A binder for this site on a CHY-type domain-containing protein faced a mixed chemical problem: a helical stretch that set proline and leucine among arginines, bordered by loops bearing acidic side chains. Covering such a surface meant burying nonpolar atoms while still offering partners to polar groups stripped of water.

Target sequence: MRPHVHGRTVDDETRCVHYATAVDIIAIRFACCDRYYPCHACHEEAEPHPVVLRPRAEWDAPGILCGACGTELSVTAYRASESCPACSADFNPRCRLHWDRYFEQ

Starting minibinder, 94 residues: GLLNAPGFSEEERAVYEMIFRQMLRALRRAIRRGASPAELRRAVRARTNDYFPALEELPGLPEEQARLVMAGFREIAAARSEAAVDRVERRLLN

This is the structural model for those sequences.
């Protein structure tokens, strides 16, 4: 069962108008609305509310979607992974530079 | 490993080690499939552009650290056999 991905996606692997490289294959479940978006900009464009960072207490709940295979990962599992543990698709390493946009430190 | 040199933050190390690992894995797969040298060069360039689109150079790195990372990319780009990939992997990642 693959969750719906909101925002301006450009393919079925969660690439969007803002990030469309071969490694841009995740969507984030935003704590403020529980909707999956490919990126912060997609969420900002679509939602009238400010972003709420995912609290540390919730990091073991589903929070990241692998767009290559449809597997949901906890934030904890995603932050520990270089590639999808289900399908081996590589995650974009530079997304780590933007974790402060999504996850409570 | 190359990224154990002074001047890399823990976050920078993690990002660039992951980049190097992903590139080496992709290169090894292409070599196994019999890709030509020209195909290997294009694949490495395409991957580099995936990590650094729009010519965002290695942002925030001092000159010495940026030079070390660029040297790592050059070593990866020159590898043409699985044995060469293994040697580069050991040098870059221990």
């Amino acid at each position: 069962m693959r969750p719906h991905v909101h925002g301006r996606t450009v393919d079925d692997e969660t690439r969007c108008v803002h990030y469309a490289t071969a490694v841009d294959i995740i969507a984030i479940r935003f704590a403020c609305c529980d909707r999956y978006y490919p990126c912060h900009a997609c969420h900002e464009e679509a939602e009238p509310h400010p972003v709420v960072l995912r609290p540390r207490a919730e990091w073991d709940a589903p929070g990241i979607l692998c767009g290559a295979c449809g597997t949901e990962l906890s934030v904890t599992a995603y932050r520990a992974s270089e590639s999808c543990p289900a399908c081996s698709a590589d995650f974009n390493p530079r997304c780590r530079l933007h974790w402060d946009r999504y996850f409570e430190q | 490993g190359l990224l154990n040199a002074p001047g890399f933050s823990e976050e920078e190390r993690a990002v660039y080690e992951m980049i190097f690992r992903q590139m080496l894995r992709a290169l090894r797969r292409a070599i196994r499939r019999g890709a030509s040298p020209a195909e290997l060069r294009r694949a490495v360039r395409a991957r580099t552009n995936d990590y650094f689109p729009a010519l965002e150079e290695l942002p925030g790195l001092p000159e010495e650290q940026a030079r070390l990372v660029m040297a790592g990319f050059r070593e990866i780009a020159a590898a043409r056999s699985e044995a060469a990939v293994d040697r580069v992997e050991r040098r870059l990642l221990n």

All structures and binding effects were computed rather than measured. Each step made two replacements in the parent, the best design up to that point, so neither could be judged alone. Residues belong to the binder unless marked as the target's.

## Step 1: R47Q + P59Y

R47Q + P59Y greatly reduced predicted target engagement. R47 on helix 2 had formed a salt bridge with target D90, while loop residue P59 only grazed target R94. The variant could not be placed reliably, leaving the lost charge as one possible cause.

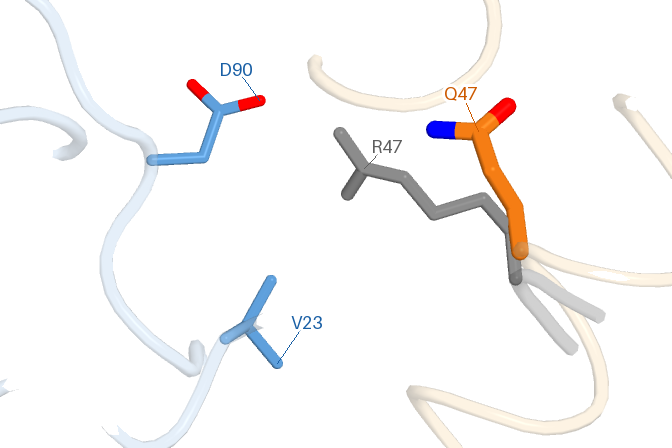
R47Q near target V23 and D90, with the old side chain gray, the new one orange and target residues blue. Here and below, any dashes link polar atoms that lie close in one sampled model; the text goes by what most predictions agree on, which may be fewer bonds.

## Step 2: I19V + R21P

For I19V + R21P, the computed verdict was strongly unfavorable. On helix 1, I19 had rested against target P93 and R21 had paired with target E82. No dependable pose emerged; proline may have distorted the helix, and valine offered less nonpolar surface.

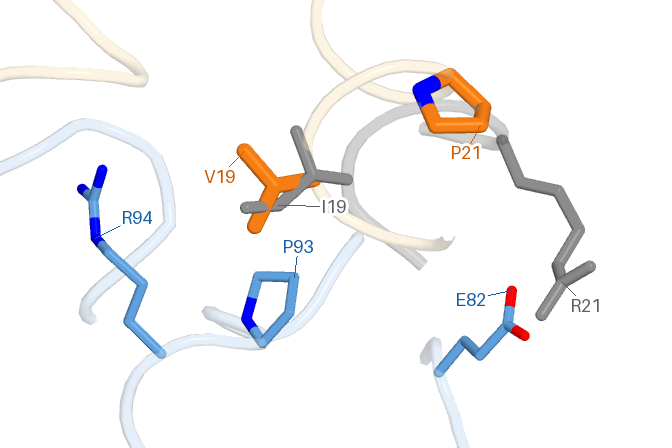
I19V + R21P with target E82, P93 and R94.

## Step 3: Y51H + E56Q

Following Y51H + E56Q, the design was predicted to bind more weakly. Histidine on helix 2 retained contact with target P93 and reached target V23, but the backbone hydrogen bond between Y51 and target R94 disappeared, perhaps explaining the decline. Position 56 also lost its faint contact with that arginine.

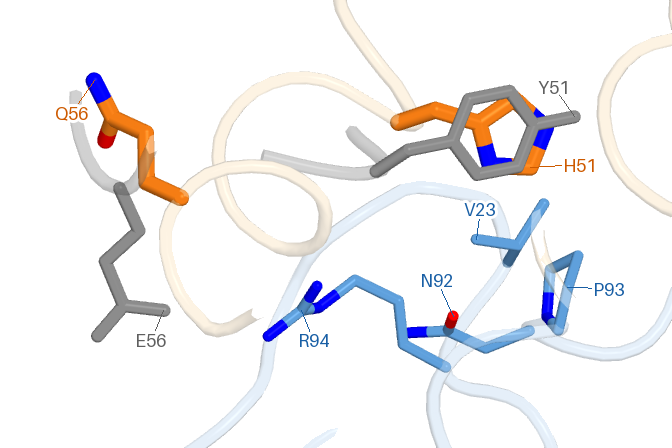
Y51H + E56Q with target V23, N92, P93 and R94.

## Step 4: Q22H + Y51Q

The Q22H + Y51Q variant was modelled as a much weaker binder than the parent. Q22 on helix 1 had hydrogen-bonded to the target backbone at E82 and F91, and Y51 had covered target P93. The new arrangement was uncertain, but histidine plausibly failed to reproduce the amide's geometry.

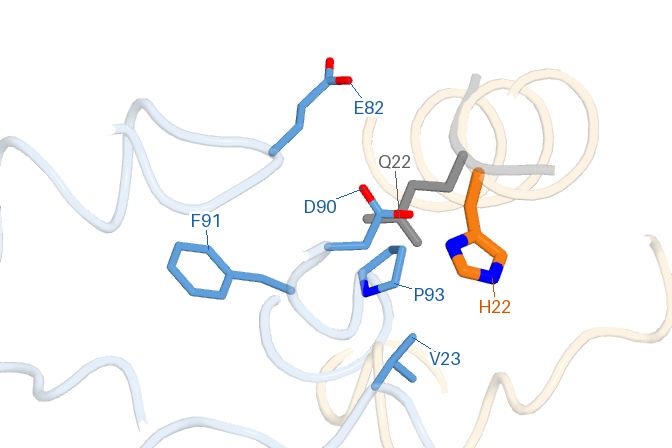
Q22H laid onto the parent's pose, with target V23, E82, D90, F91 and P93.

## Step 5: R21K + F52Y

R21K + F52Y lowered computed engagement. Lysine preserved the salt bridge to target E82, and M18 gained contact with target F91. Tyrosine, however, gave up the packing of F52 against target R94, the most visible loss.

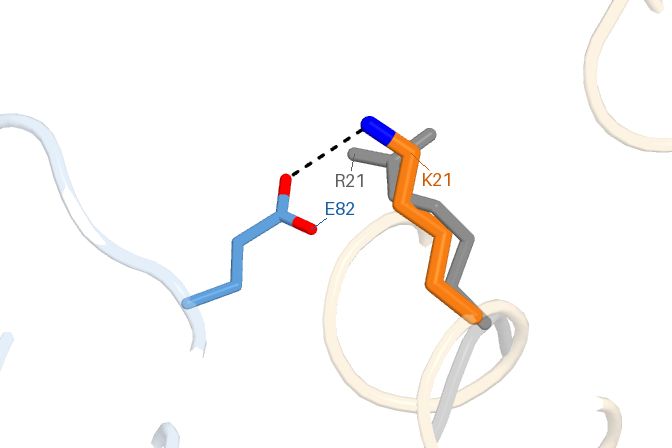
R21K beside target E82.

## Step 6: E11F + I19A

The prediction for E11F + I19A was very unfavorable. Phenylalanine on helix 1 touched target R96 as well as L97, but A19 scarcely reached target P93. Losing isoleucine's cover of the proline may have outweighed the added contact.

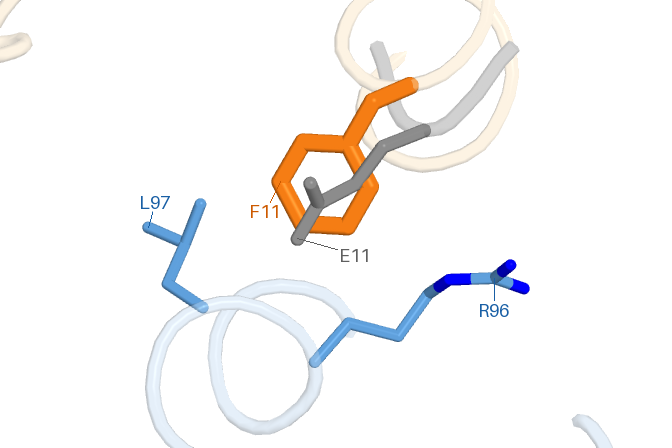
E11F with target R96 and L97.

## Step 7: V15L + R21K

After V15L + R21K, expected binding was weaker. Leucine on helix 1 kept valine's contacts with target P93, R96 and L97 and added target R94, while lysine still paired with target E82. These contacts did not explain the decline.

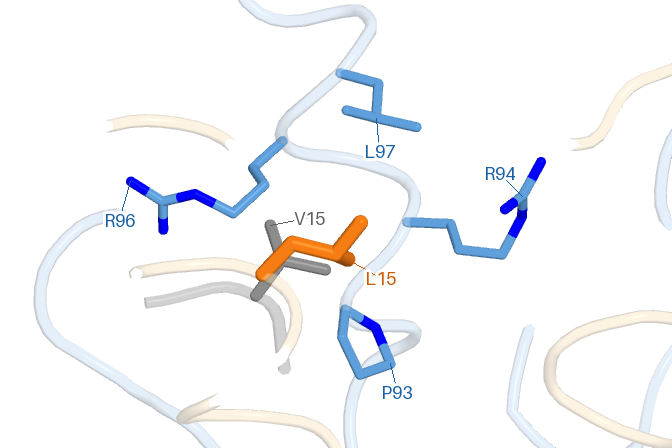
V15L with target P93, R94, R96 and L97.

## Step 8: V15M + M18R

V15M + M18R gave a far weaker predicted binder. V15 had faced the target helix, and M18 had lain against target E82 and P93. No trustworthy pose resulted; crowding at 15 and a positive charge near target R96 were both possible causes.

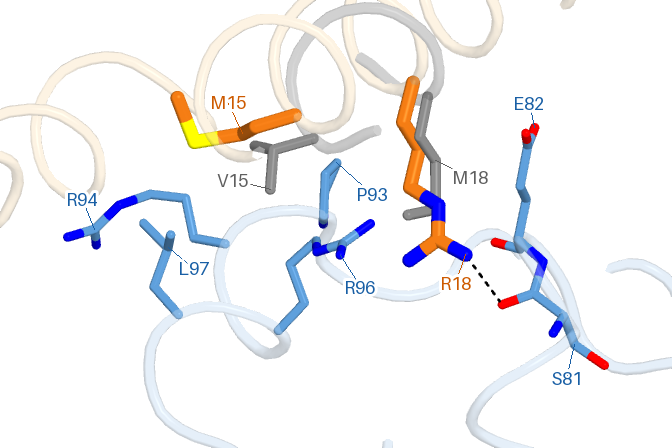
V15M + M18R with target S81, E82, P93, R94, R96 and L97.

## Step 9: R21N + Q22M

R21N + Q22M sharply reduced modelled engagement. The replacements removed the charge facing target E82 and the amide that had bonded to the target backbone. Methionine could not supply equivalent hydrogen bonds, a plausible cost, although the variant's placement was unresolved.

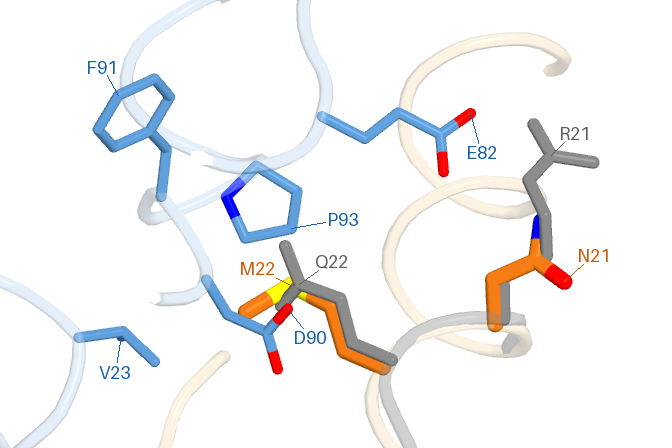
R21N + Q22M laid onto the parent's pose, with target V23, E82, D90, F91 and P93.

## Step 10: E11L + M18Q

For E11L + M18Q, the computed verdict was strongly favorable, and this variant became the parent. Leucine packed against target R96 and L97, where glutamate had met only the latter. Glutamine retained methionine's contacts with target E82 and P93 and added hydrogen bonds to target R96 and the backbone of target F91. An amide can both donate and accept such bonds, which probably suited this polar spot, while leucine offered a nonpolar partner to target L97.

Elsewhere, R25 bonded to the backbone of target S88, P53 met target R94, and E57 met target L97. V15 lost contact with target P93 and L97, and Q22 with target P93.

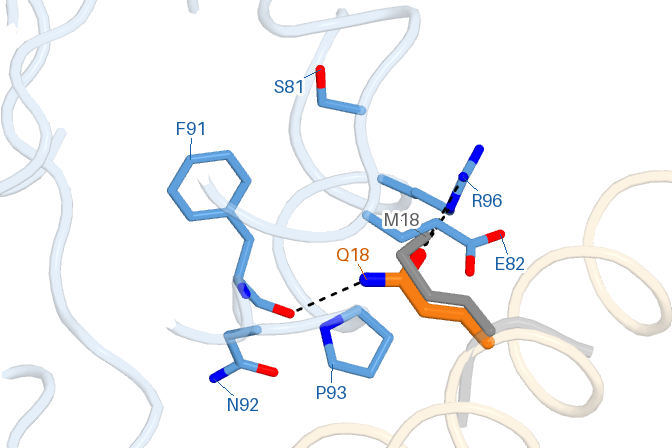
M18Q with target S81, E82, F91, N92, P93 and R96.

## Step 11: F52A + E75R

Following F52A + E75R, predicted binding was stronger, and both replacements were carried forward. Neither position 52 on helix 2 nor 75 on helix 3 steadily touched the target in this parent or the variant, so the contacts left the gain unexplained.

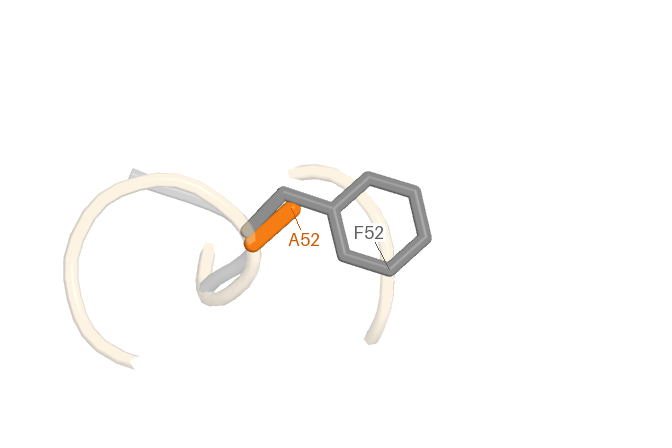
F52A, with no target residue near enough to draw.

## Step 12: Q18K + R47N

The Q18K + R47N variant was computed to be a much weaker binder. Lysine could not accept a hydrogen bond from target R96 as Q18 could, and asparagine lacked the charge that paired R47 with target D90. Without a reliable pose, both explanations remained tentative.

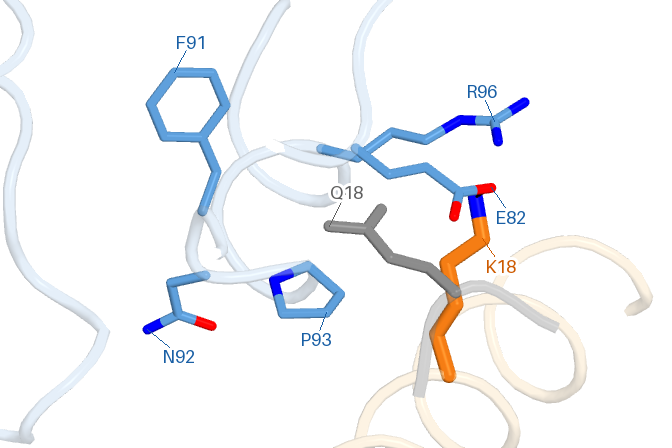
Q18K with target E82, F91, N92, P93 and R96.

## Step 13: R21N + T48M

R21N + T48M improved predicted engagement and supplied the next parent. Asparagine exchanged the salt bridge with target E82 for a hydrogen bond, while position 48 on helix 2 made no steady target contact before or after. A charge at 21 thus seemed dispensable, casting suspicion on Q22M in step 9, albeit in a different parent.

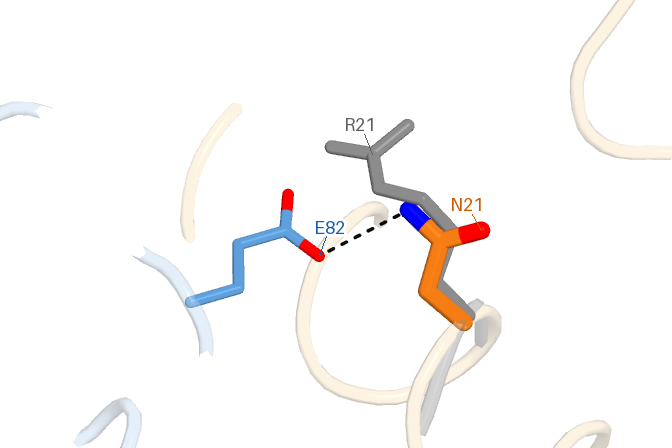
R21N beside target E82.

## Step 14: D50S + Y51E

The prediction for D50S + Y51E was strongly unfavorable. Serine kept contact with target T21 but lost target A22, and glutamate traded tyrosine's packing against target P93 for a salt bridge with target R94. The binder shifted, A14 and V15 left target R96, and Q18 lost its bond to target F91. The new ion pair apparently could not compensate.

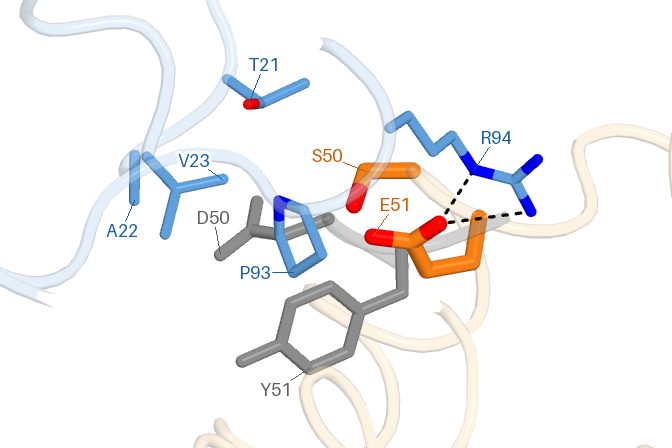
D50S + Y51E with target T21, A22, V23, P93 and R94.

## Step 15: L11E + A54V

After L11E + A54V, modelled binding was weaker. Restoring glutamate removed the contact with target R96, whereas valine, like alanine, lay against target R94. This was consistent with leucine having contributed in step 10.

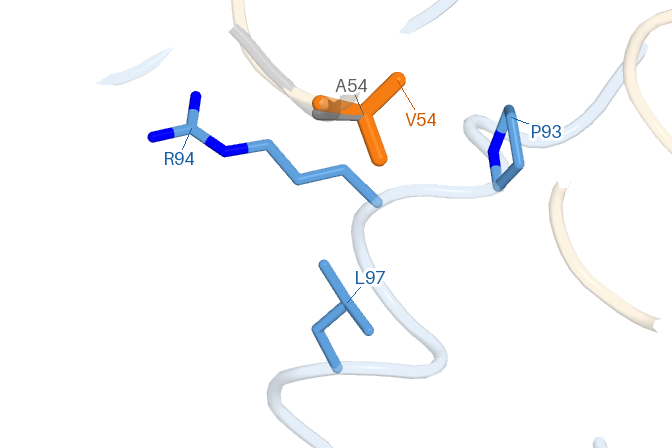
A54V with target P93, R94 and L97.

## Step 16: L11H + P53Q

L11H + P53Q produced a far weaker predicted binder. Histidine retained target L97 but lost target R96, and glutamine only brushed target Y19 and R94, where proline had packed against the arginine. E57 also left target L97 and H98, suggesting a wider loosening along the target helix.

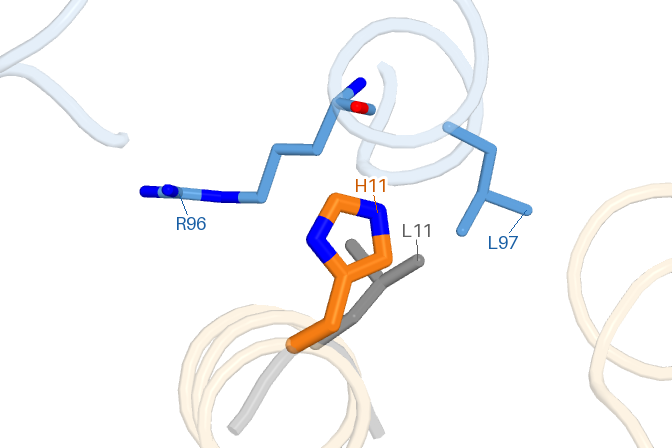
L11H with target R96 and L97.

## Step 17: Y51F + E57D

Y51F + E57D greatly reduced computed engagement. Phenylalanine still covered target P93 and added target V23, though D50 lost target T21. Aspartate kept the salt bridge with target R94 but neither touched nor hydrogen-bonded to target H98 as E57 had. Either the shorter reach or the missing tyrosine hydroxyl could have been responsible.

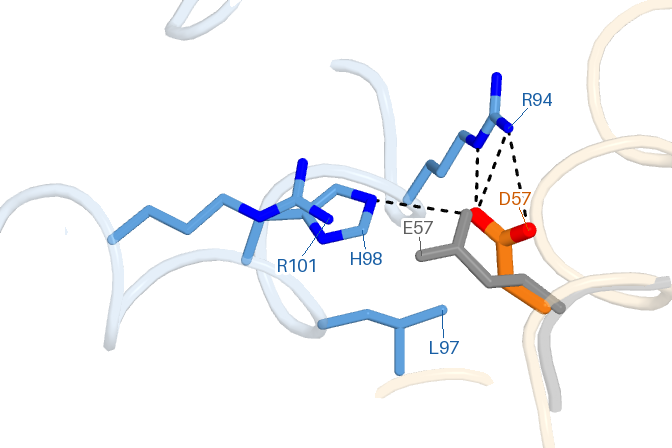
E57D with target R94, L97, H98 and R101.

## The resulting interface

The best design came from step 13 and carried E11L + M18Q + R21N + T48M + F52A + E75R. Its predicted binding was far better than that of the start, and its interface was modelled with confidence.

Final sequence: GLLNAPGFSELERAVYEQIFNQMLRALRRAIRRGASPAELRRAVRARMNDYAPALEELPGLPEEQARLVMAGFRRIAAARSEAAVDRVERRLLN

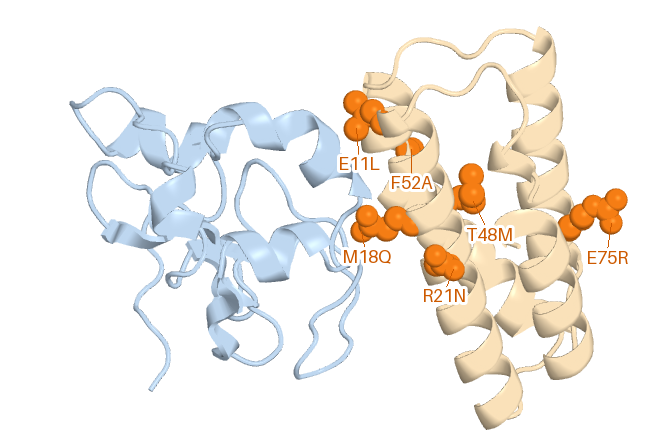
The final complex, with the target pale blue, the binder pale orange and side chains differing from the start as orange spheres.

On helix 1, the predictions favored leucine at 11 against target R96 and L97, valine at 15, and isoleucine at 19 over target P93. They favored glutamines at 18 and 22 for hydrogen bonds to the target backbone, while a neutral amide at 21 sufficed for target E82. R25 and, on helix 2, R47 paired with target D90. Further along helix 2, the preferred design kept tyrosine at 51 on target P93, compact P53 and A54 against target R94, and a glutamate at 57 long enough to reach both target R94 and H98.

Subject to the ambiguity of paired replacements, the predictions argued against positive charge at 18, proline at 21, smaller side chains at 19 or 57, and giving up Q22, R47 or Y51. Added contacts alone were no assurance of better predicted binding.